# Reshaping a Nanobody Interface on the ATP Synthase Epsilon Chain

## The target and its site

The target is the epsilon chain of ATP synthase from an Elusimicrobiota bacterium, a subunit of the enzyme's rotary machinery.

Target sequence: MSKKLTLNLITPEKQLISNREADMVVLPALLGEMGILPGHIKTIVQLGMGSLRYKNDGKEEEFAVLGGFAEVLHNVVNVFAEGADLADEIDEEVEKQKIKAVKESLSRKDADIDFELAEIEIKQAIARMKVKKRHM

The site is helical. Nonpolar residues (Ile99, Leu106, Phe115, Ile122, Ile126) sit among charged ones (Lys103, Glu119, Lys123, Lys130), so a binder meets greasy patches and charges side by side.

The binder is a nanobody, numbered sequentially along its chain rather than by an antibody scheme.

Starting binder sequence: DVQLQASGGGSVQAGGSLRLSCVASQNTSNFYFMGWYRQVPGSQRERVALIIGDGTKYAGSVEGRFTISRDNAKNSIYLQMNNLKPEDSAVYYCRALLDDEYWGQGTQVTVSS

The two are predicted to dock like this:
């Protein structure tokens, strides 16, 4: 009997984690963090923006996840994220510059400025910085 | 930690005006996003007006009648509401984004015929 989960983390652009063993996974579910252990019941989880973590043999890895969903079935955790970043690779200054760029684009008199997309981009940058702060 | 305190609500006749205020516990120039939302009991909270940088955006139902503004010296944002209609009656909430999402406690606006 296996005492491990199998974790996959998939984004539209690439697969960040492929068949990785884990003792536990923490998901950023919409209503709060959700911990998954081996033997967890079948479920589909809607994800917010936040920290995805997993531990394997005393080592922990952390990612920012930017929405999506996860499915848990037979000790396999498949995370289908709208976007994801390794916490160690997040640069707070880069995220601040992304917010600045969005603000500057909204100051132009272009007819096609999408405030709803701008809000999403700002929220994503904030979520990444929050995960980075937690990680450090 | 950020706190937002909304005020300025009240009762007014249709066609009248109100000015809502939202005072933040820190300088409003630090926020990435600020806005006003409103909610009628039994409905979802709806977006009324937003400020991102120097840009503003309004819901179609309030455009031309409402103006969002910011006074960083007073750590405040405002919603000037003119030509009020009974359909504008709701609890109005201010919102800000910084390291997290923050909401004010709401202020009731009631517009009578």
């Amino acid at each position: 009997m296996s005492k491990k989960l199998t974790l996959n983390l998939i984004t539209p652009e690439k697969q960040l984690i492929s068949n990785r063993e884990a003792d536990m996974v923490v998901l950023p579910a919409l209503l709060g963090e959700m911990g998954i252990l081996p033997g967890h019941i079948k479920t589909i989880v809607q994800l917010g923006m936040g920290s995805l973590r997993y531990k394997n043999d005393g080592k922990e890895e952390e990612f920012a996840v930017l929405g999506g969903f996860a499915e848990v079935l037979h000790n396999v955790v498949n995370v289908f994220a709208e976007g994801a970043d390794l916490a160690d690779e997040i640069d707070e200054e880069v995220e601040k510059q992304k917010i600045k760029a969005v603000k500057e684009s909204l100051s132009r008199k272009d007819a096609d400025i999408d405030f709803e997309l701008a809000e999403i981009e700002i929220k994503q940058a904030i979520a990444r910085m929050k995960v980075k702060k937690r990680h450090m | 930690d950020v706190q937002l305190q909304a005020s300025g609500g009240g009762s007014v006749q249709a066609g009248g005006s109100l000015r809502l205020s939202c005072v933040a516990s820190q300088n409003t120039s630090n926020f990435y996003f600020m806005g006003w939302y409103r909610q009628v009991p039994g409905s979802q909270r709806e977006r009324v007006a937003l400020i991102i940088g120097d840009g503003t955006k309004y819901a179609g139902s309030v455009e031309g009648r409402f103006t969002i503004s910011r006074d960083n010296a007073k750590n405040s944002i405002y919603l000037q509401m003119n030509n009020l209609k009974p359909e504008d009656s709701a609890v109005y909430y201010c919102r800000a984004l910084l390291d997290d999402e923050y909401w004010g406690q709401g202020t009731q606006v009631t517009v009578s015929s």

In the starting model, CDR1 places Tyr32 on target Ile99, Ile122 and Ile126, and Phe33 on Glu119. Framework Arg47 and CDR3 Arg95 form salt bridges with Glu119, though Arg95 also sits near the like-charged Lys123. CDR2 residues Ile52 and Lys57 lie on Phe115, and CDR3 Asp100 pairs with Lys130.

Every structure and every outcome here is computed; nothing has been measured. Each mutant is compared with the incumbent, the best design so far, and replaces it only if predicted to bind better.

## Leu97→Phe

Leu97, in CDR3, rests on target Ile126. Where is the Leu97→Phe mutant predicted to land relative to the incumbent?

Result: Above it, so it becomes the incumbent. Phe97 covers Lys123 as well as Ile126. The likely reason is size: the larger aromatic side chain offers more nonpolar surface. Nearby, Phe33 also reaches Lys123, Leu50 meets Phe115, and the backbone of Asp99 hydrogen-bonds to Lys130.

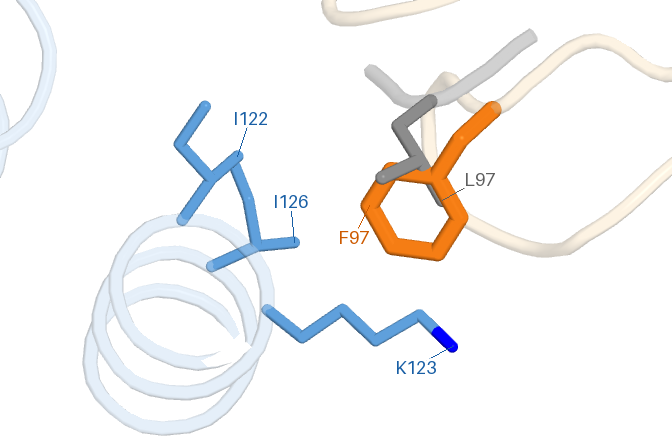
Leu97→Phe beside target residues Ile122, Lys123 and Ile126, with the old side chain gray, the new one orange and the target blue. Here and below, any dashes link polar atoms that lie close in one sampled model; the text follows the consensus of the predictions, so the two can differ.

## Leu50→Phe, Lys57→Gly, Arg95→His, Asp99→Tyr

In CDR2, Leu50 and Lys57 both lie on Phe115. In CDR3, Arg95 pairs with Glu119, and the backbone of Asp99 bonds to Lys130. Does this mutant retain less predicted affinity for the target than the incumbent?

Result: Yes, it retains less, and the incumbent stays. Phe50 still meets Phe115 and Tyr99 keeps the backbone bond, but Gly57 and His95 have no steady target contact. Losing the Arg95–Glu119 charge pair probably contributes, though the four substitutions cannot be separated.

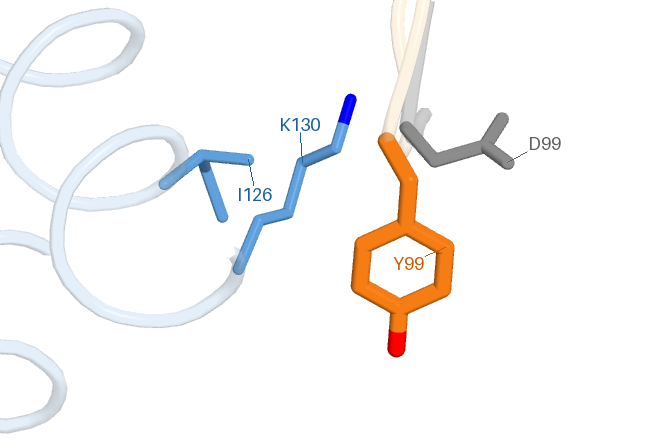
Asp99→Tyr beside target residues Ile126 and Lys130.

## Phe33→Trp, Leu98→Gly

Phe33, in CDR1, touches Glu119, Ile122 and Lys123. Leu98, in CDR3, only grazes Ile126. Say whether this pair is predicted to hurt or help binding.

Result: Hurts; the incumbent stays. Trp33 gains Leu106 but gives up Lys123, while Gly98 still only grazes Ile126. Arg47 gains Phe115, and Glu101 is no longer close to the like-charged Glu119. With contacts both gained and lost, the model does not clearly explain the decline.

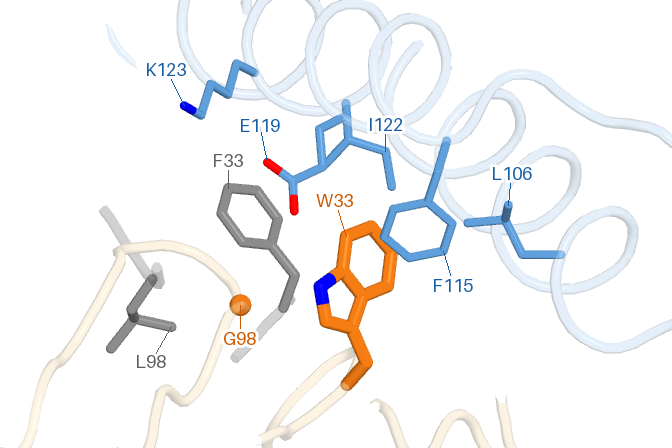
Phe33→Trp and Leu98→Gly near target residues Leu106, Phe115, Glu119, Ile122 and Lys123.

## Tyr32→Gln, Gly55→Ala

Tyr32, in CDR1, covers Ile99, Ile122 and Ile126. Gly55, in CDR2, makes only slight contact with Leu106 and Phe115. Is this pair predicted to improve binding to the target?

Result: Yes, and the mutant becomes the incumbent. Gln32 hydrogen-bonds to Lys103 and keeps Ile122 and Ile126, though it leaves Ile99. Ala55 now sits firmly against Leu106 and Phe115. A polar partner for Lys103 and a little more nonpolar surface may both help; their shares are unknown.

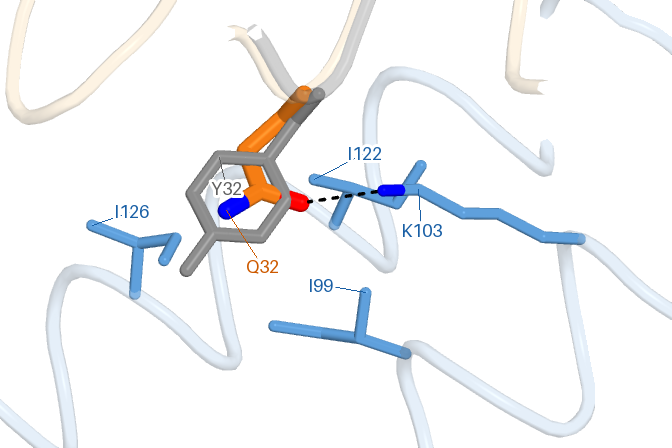
Tyr32→Gln beside target residues Ile99, Lys103, Ile122 and Ile126.

## Leu50→Phe, Phe97→Pro, Asp99→Val, Glu101→Lys

Leu50 lies on Phe115, and Phe97 on Lys123 and Ile126. Asp99 bonds to Lys130 through its backbone. Glu101, in CDR3, pairs with Lys123 but sits close to Glu119. Where is this mutant predicted to land relative to the incumbent?

Result: Far below it; the incumbent stays. The model is too uncertain for new contacts to be read. One plausible factor is charge, since Lys101 would replace an attraction to Lys123 with a repulsion.

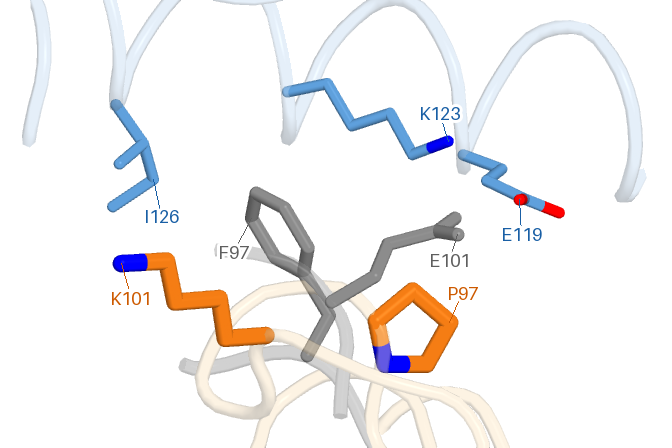
Phe97→Pro and Glu101→Lys, laid onto the earlier design's pose, near target residues Glu119, Lys123 and Ile126.

## Thr28→Ile, Phe31→Ile, Phe97→Ala, Glu101→Asp

In CDR1, Thr28 has no steady target contact and Phe31 only brushes Lys103. In CDR3, Phe97 covers Lys123 and Ile126, and Glu101 pairs with Lys123. Does this mutant retain less predicted affinity than the incumbent?

Result: Yes, it retains less, and the incumbent stays. Asp101 keeps the salt bridge, but Ala97 merely grazes Ile126, and the backbone bond from Asp99 to Lys130 disappears. New contacts arise too: Gln32 with Ile99, Tyr37 with Glu119, and Asp100 with Lys130. Alanine's small size at 97 is a likely factor, though not an isolated one.

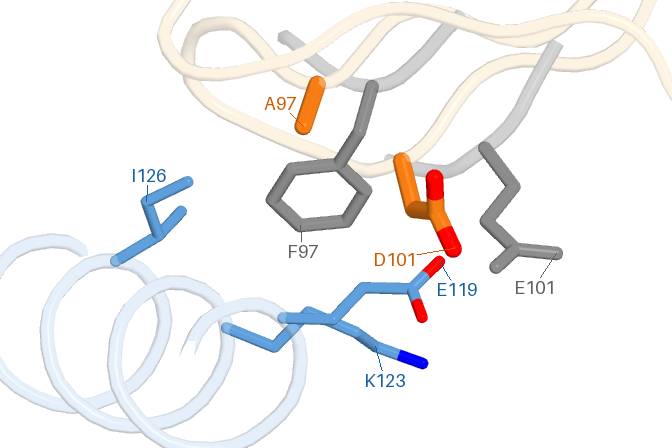
Phe97→Ala and Glu101→Asp near target residues Glu119, Lys123 and Ile126.

## Phe31→Leu

Phe31 only brushes Lys103 from CDR1. Say whether Phe31→Leu is predicted to hurt or help binding.

Result: Neither, to within the prediction's resolution; the incumbent stays. Leu31 makes the same faint contact with Lys103, so this position probably has little influence on the interface.

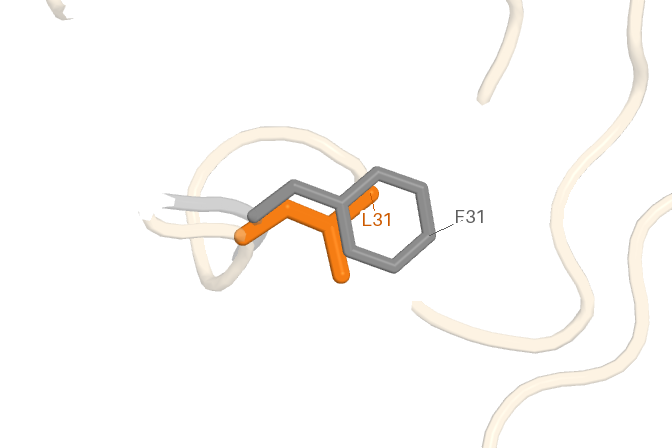
Phe31→Leu, with no target residue close enough to be drawn.

## Ile52→Phe, Thr56→Met

Ile52, in CDR2, touches Lys103, Leu106 and Phe115. Its loop neighbour Thr56 grazes Phe115. Is this pair predicted to improve binding?

Result: No, it makes predicted binding worse, and the incumbent stays. Phe52 keeps Leu106 and adds Ala118, Glu119 and Ile122, but leaves Lys103 and Phe115. Met56 loses its target contact, and Ala55 loses Phe115. Arg47 gains Phe115 and Glu116, and Tyr37 hydrogen-bonds to Glu119. The bulk of Phe52 may disturb the CDR2 contacts around Phe115.

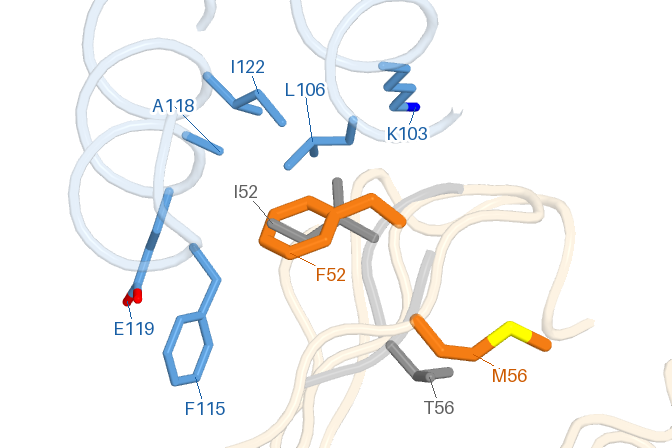
Ile52→Phe and Thr56→Met near target residues Lys103, Leu106, Phe115, Ala118, Glu119 and Ile122.

## Ser29→Asp, Phe31→Leu, Met34→Ala, Leu50→Ala

In CDR1, Ser29 and Met34 have no steady target contact, and Phe31 only brushes Lys103. Leu50, in CDR2, lies on Phe115. Where is this mutant predicted to land relative to the incumbent?

Result: Above it, so it becomes the incumbent. Ala50 still touches Phe115, and the other three positions contact the target no more than before. The contacts therefore do not explain the gain. Phe31→Leu is neutral alone, which leaves the other substitutions or the combination.

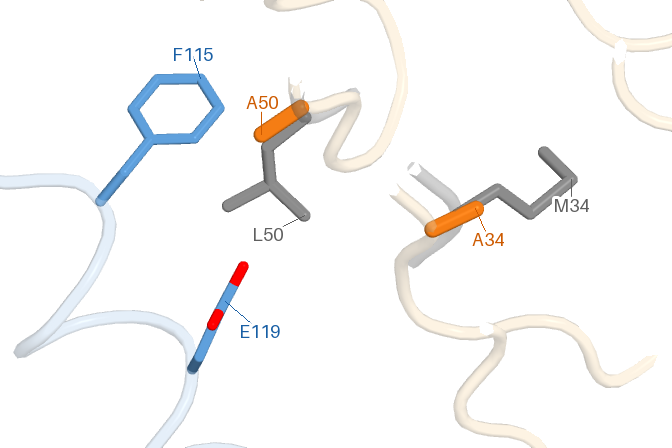
Met34→Ala and Leu50→Ala near target residues Phe115 and Glu119.

## Asp99→Glu, Glu101→Gly

Both residues are in CDR3. The backbone of Asp99 bonds to Lys130, and Glu101 pairs with Lys123. Does this mutant retain less predicted affinity than the incumbent?

Result: Yes, far less, and the incumbent stays. Glu99 only grazes Lys130, and Gly101 has no steady contact. Gln32 loses Ile122 and Ile126; Phe33 trades Glu119 for Ile99 and Lys103, and Ile52 gains Ala118. Glycine cannot supply the negative charge that pairs with Lys123, a likely part of the loss.

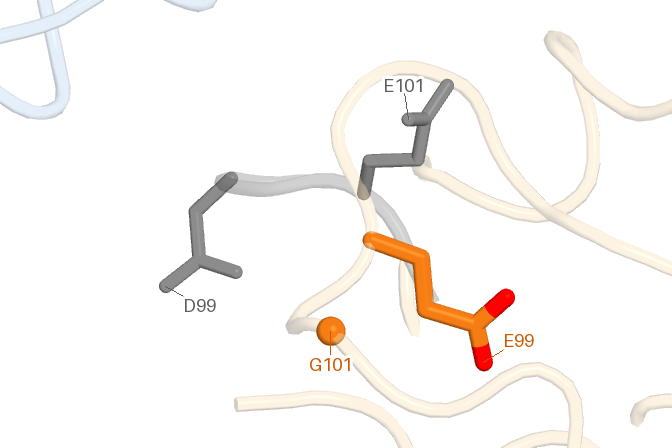
Asp99→Glu and Glu101→Gly, with the old binder laid onto the new pose and no target residue close enough to be drawn.

## Leu31→Tyr, Phe33→Asn, Ala55→Gly, Thr56→Tyr

In CDR1, Leu31 brushes Lys103 and Phe33 covers Glu119, Ile122 and Lys123. In CDR2, Ala55 lies on Leu106 and Phe115, and Thr56 grazes Phe115. Say whether this mutant is predicted to hurt or help binding.

Result: Hurts, by a large margin; the incumbent stays. No trustworthy placement emerges, so individual contacts cannot be judged. Exchanging aromatic Phe33 for small, polar Asn plausibly removes useful nonpolar surface.

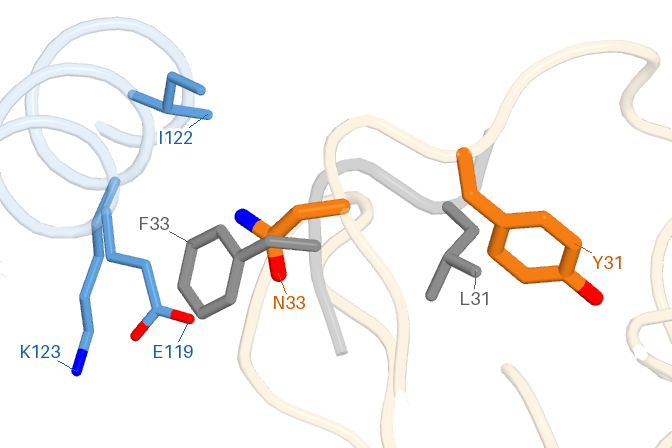
Leu31→Tyr and Phe33→Asn near target residues Glu119, Ile122 and Lys123.

## Phe33→Tyr, Asp99→Asn

Phe33 covers Glu119, Ile122 and Lys123, while the backbone of Asp99 bonds to Lys130. Is this pair predicted to improve binding?

Result: No, it makes predicted binding worse, and the incumbent stays. Tyr33 touches the same three residues, and Asn99 keeps the backbone bond. The contacts leave the decline unexplained.

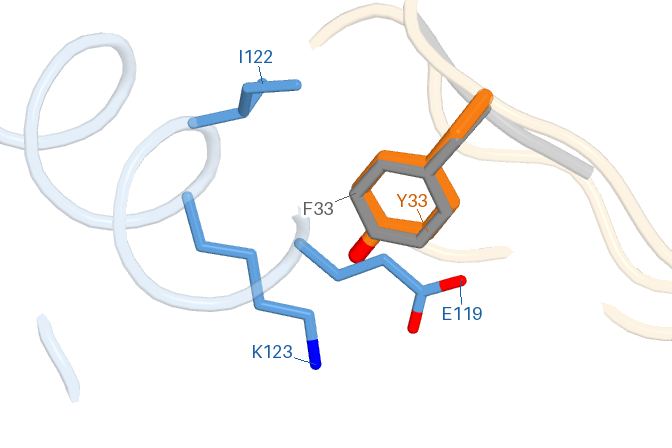
Phe33→Tyr beside target residues Glu119, Ile122 and Lys123.

## Ile52→Val, Arg95→Tyr, Phe97→Tyr, Asp99→Asn

Ile52 lies on Leu106 and Phe115. In CDR3, Arg95 pairs with Glu119, Phe97 covers Lys123 and Ile126, and the Asp99 backbone bonds to Lys130. Where is this mutant predicted to land relative to the incumbent?

Result: Below it; the incumbent stays. Val52, Tyr97 and Asn99 all keep their predecessors' contacts. Tyr95 only grazes Lys123, and its uncharged side chain cannot replace the salt bridge to Glu119, which probably matters here.

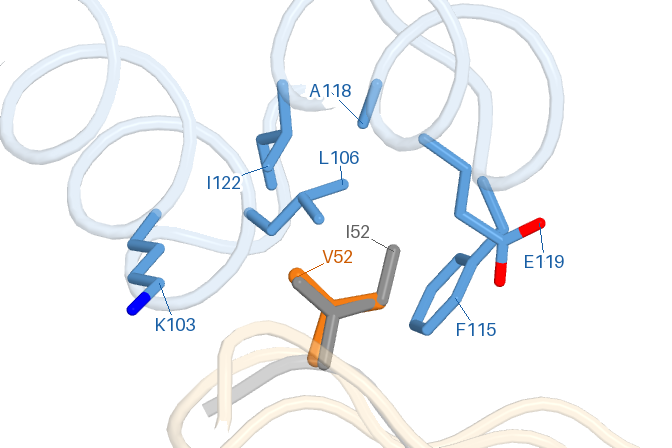
Ile52→Val near target residues Lys103, Leu106, Phe115, Ala118, Glu119 and Ile122.

## Ala55→Ser

Ala55 touches Leu106 and Phe115 from CDR2. Does the Ala55→Ser mutant retain less predicted affinity than the incumbent?

Result: No, it retains about the same, and the incumbent stays. Ser55 keeps Phe115 but loses Leu106, while Ile52 gains Lys103. Serine is nearly as small as alanine, which may be why little changes.

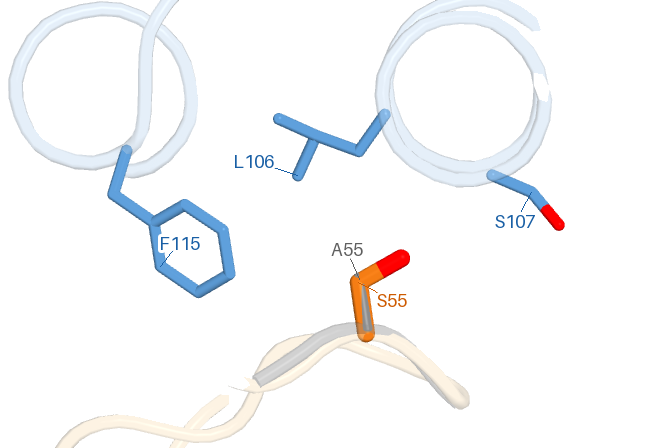
Ala55→Ser near target residues Leu106, Ser107 and Phe115.

## Ile51→Tyr, Phe97→Glu

Ile51, in CDR2, grazes Phe115. Phe97 covers Lys123 and Ile126. Say whether this pair is predicted to hurt or help binding.

Result: Hurts; the incumbent stays. Tyr51 still grazes Phe115, but Glu97 only skims Lys123 and Ile126, and the Asp99 backbone bond is lost. Arg47 gains Phe115, and Ile52 gains Ala118 and Glu119. A charged side chain suits nonpolar Ile126 poorly, a plausible contributor.

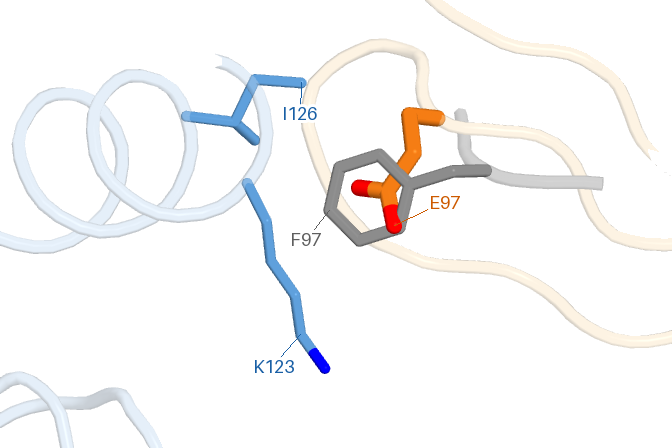
Phe97→Glu beside target residues Lys123 and Ile126.

## Ala50→Ser

Ala50 lies on Phe115 from CDR2. Is Ala50→Ser predicted to improve binding?

Result: No, it is roughly neutral, and the incumbent stays. Ser50 keeps Phe115, and Ile52 adds Lys103. Again, the two side chains are similarly small.

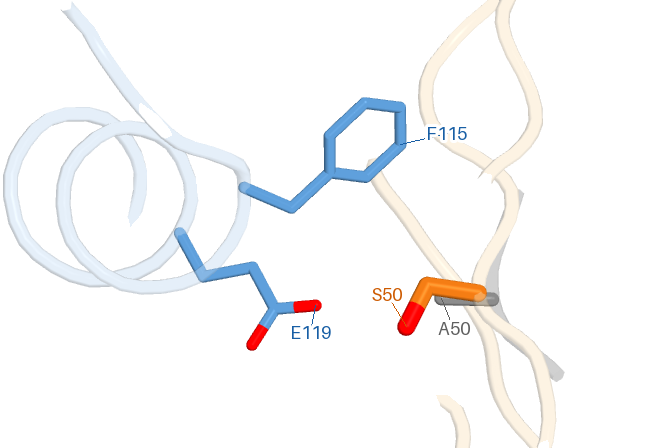
Ala50→Ser near target residues Phe115 and Glu119.

## Gln32→Phe, Thr56→Lys, Phe97→Leu, Asp99→Leu

Gln32 hydrogen-bonds to Lys103 and touches Ile122 and Ile126. Thr56 grazes Phe115, Phe97 covers Lys123 and Ile126, and the Asp99 backbone bonds to Lys130. Where is this mutant predicted to land relative to the incumbent?

Result: Far below it; the incumbent stays. The whole pose shifts. Phe32 moves to Lys103 and Leu106, Leu97 spreads over Glu119, Ile122, Lys123 and Ile126, and Leu99 makes only faint contacts. Asp29 and Arg47 gain salt bridges with Lys103 and Glu116, but Glu101 loses its own with Lys123. That lost charge pair may contribute.

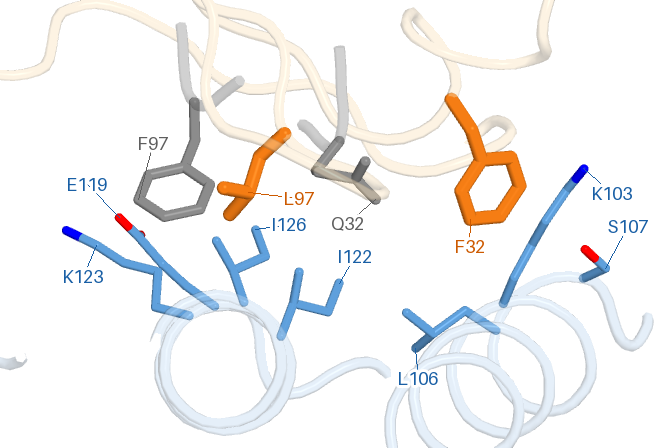
Gln32→Phe and Phe97→Leu near target residues including Lys103, Leu106, Glu119, Ile122, Lys123 and Ile126.

## Gln32→Val, Phe33→Arg, Ile51→Pro, Phe97→Val

Gln32 bonds to Lys103 and touches Ile122 and Ile126. Phe33 covers Glu119, Ile122 and Lys123, Ile51 grazes Phe115, and Phe97 lies on Lys123 and Ile126. Does this mutant retain less predicted affinity than the incumbent?

Result: Yes, far less, and the incumbent stays. The modelled pose is too unsure to assign contacts. Val32 has no polar side-chain group to hydrogen-bond with Lys103, one likely loss among several.

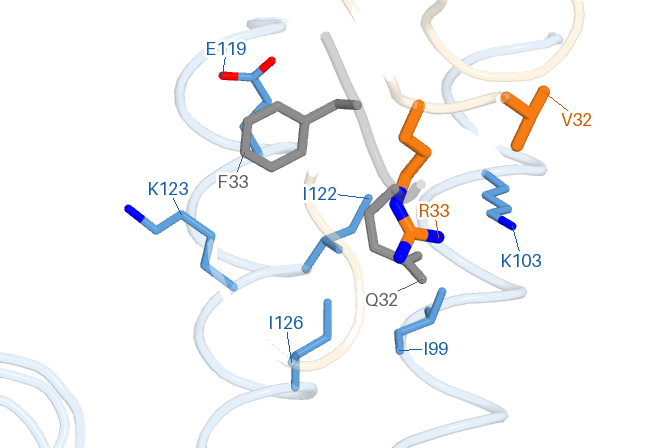
Gln32→Val and Phe33→Arg near target residues Ile99, Lys103, Glu119, Ile122, Lys123 and Ile126.

## The best design

The overall best is the mutant that introduced Ser29→Asp, Phe31→Leu, Met34→Ala and Leu50→Ala, on top of Leu97→Phe, Tyr32→Gln and Gly55→Ala. It is predicted to bind far better than the starting design.

Best binder sequence: DVQLQASGGGSVQAGGSLRLSCVASQNTDNLQFAGWYRQVPGSQRERVAAIIGDATKYAGSVEGRFTISRDNAKNSIYLQMNNLKPEDSAVYYCRAFLDDEYWGQGTQVTVSS

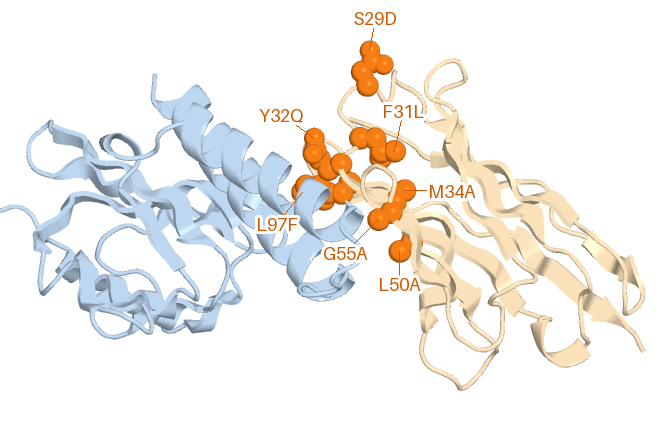
The whole complex, target pale blue and binder pale orange, with side chains that differ from the start shown as orange spheres.

## What this target wants from a binder

The predictions favor an aromatic Phe at 97, over Lys123 and Ile126. Its advantage over Leu is shown in isolation; Pro, Ala, Tyr, Glu and Val appear only in losing combinations. Phe33 also looks worth keeping, since Trp, Asn, Tyr and Arg all accompany losses, though never alone.

Charge should be matched. Arg95 and Arg47 face Glu119, and Glu101 faces Lys123. Mutants lacking Arg95 or the acid at 101 are predicted to be worse, but always with other changes present. A positive charge at 101 is best avoided. At 32, Gln offers Lys103 a polar partner and arrives with a gain shared with Ala55.

Around Phe115 and Leu106, the favored CDR2 surface has small residues at 50 and 55, where Ala and Ser are about equal, with Ile52 and Lys57 alongside. Phe at 50 or 52 appears only in losing mutants. At 99, the backbone bond to Lys130 seems worth preserving, yet keeping it does not guarantee a good prediction. Position 31 tolerates Phe or Leu, leaving it free for other needs.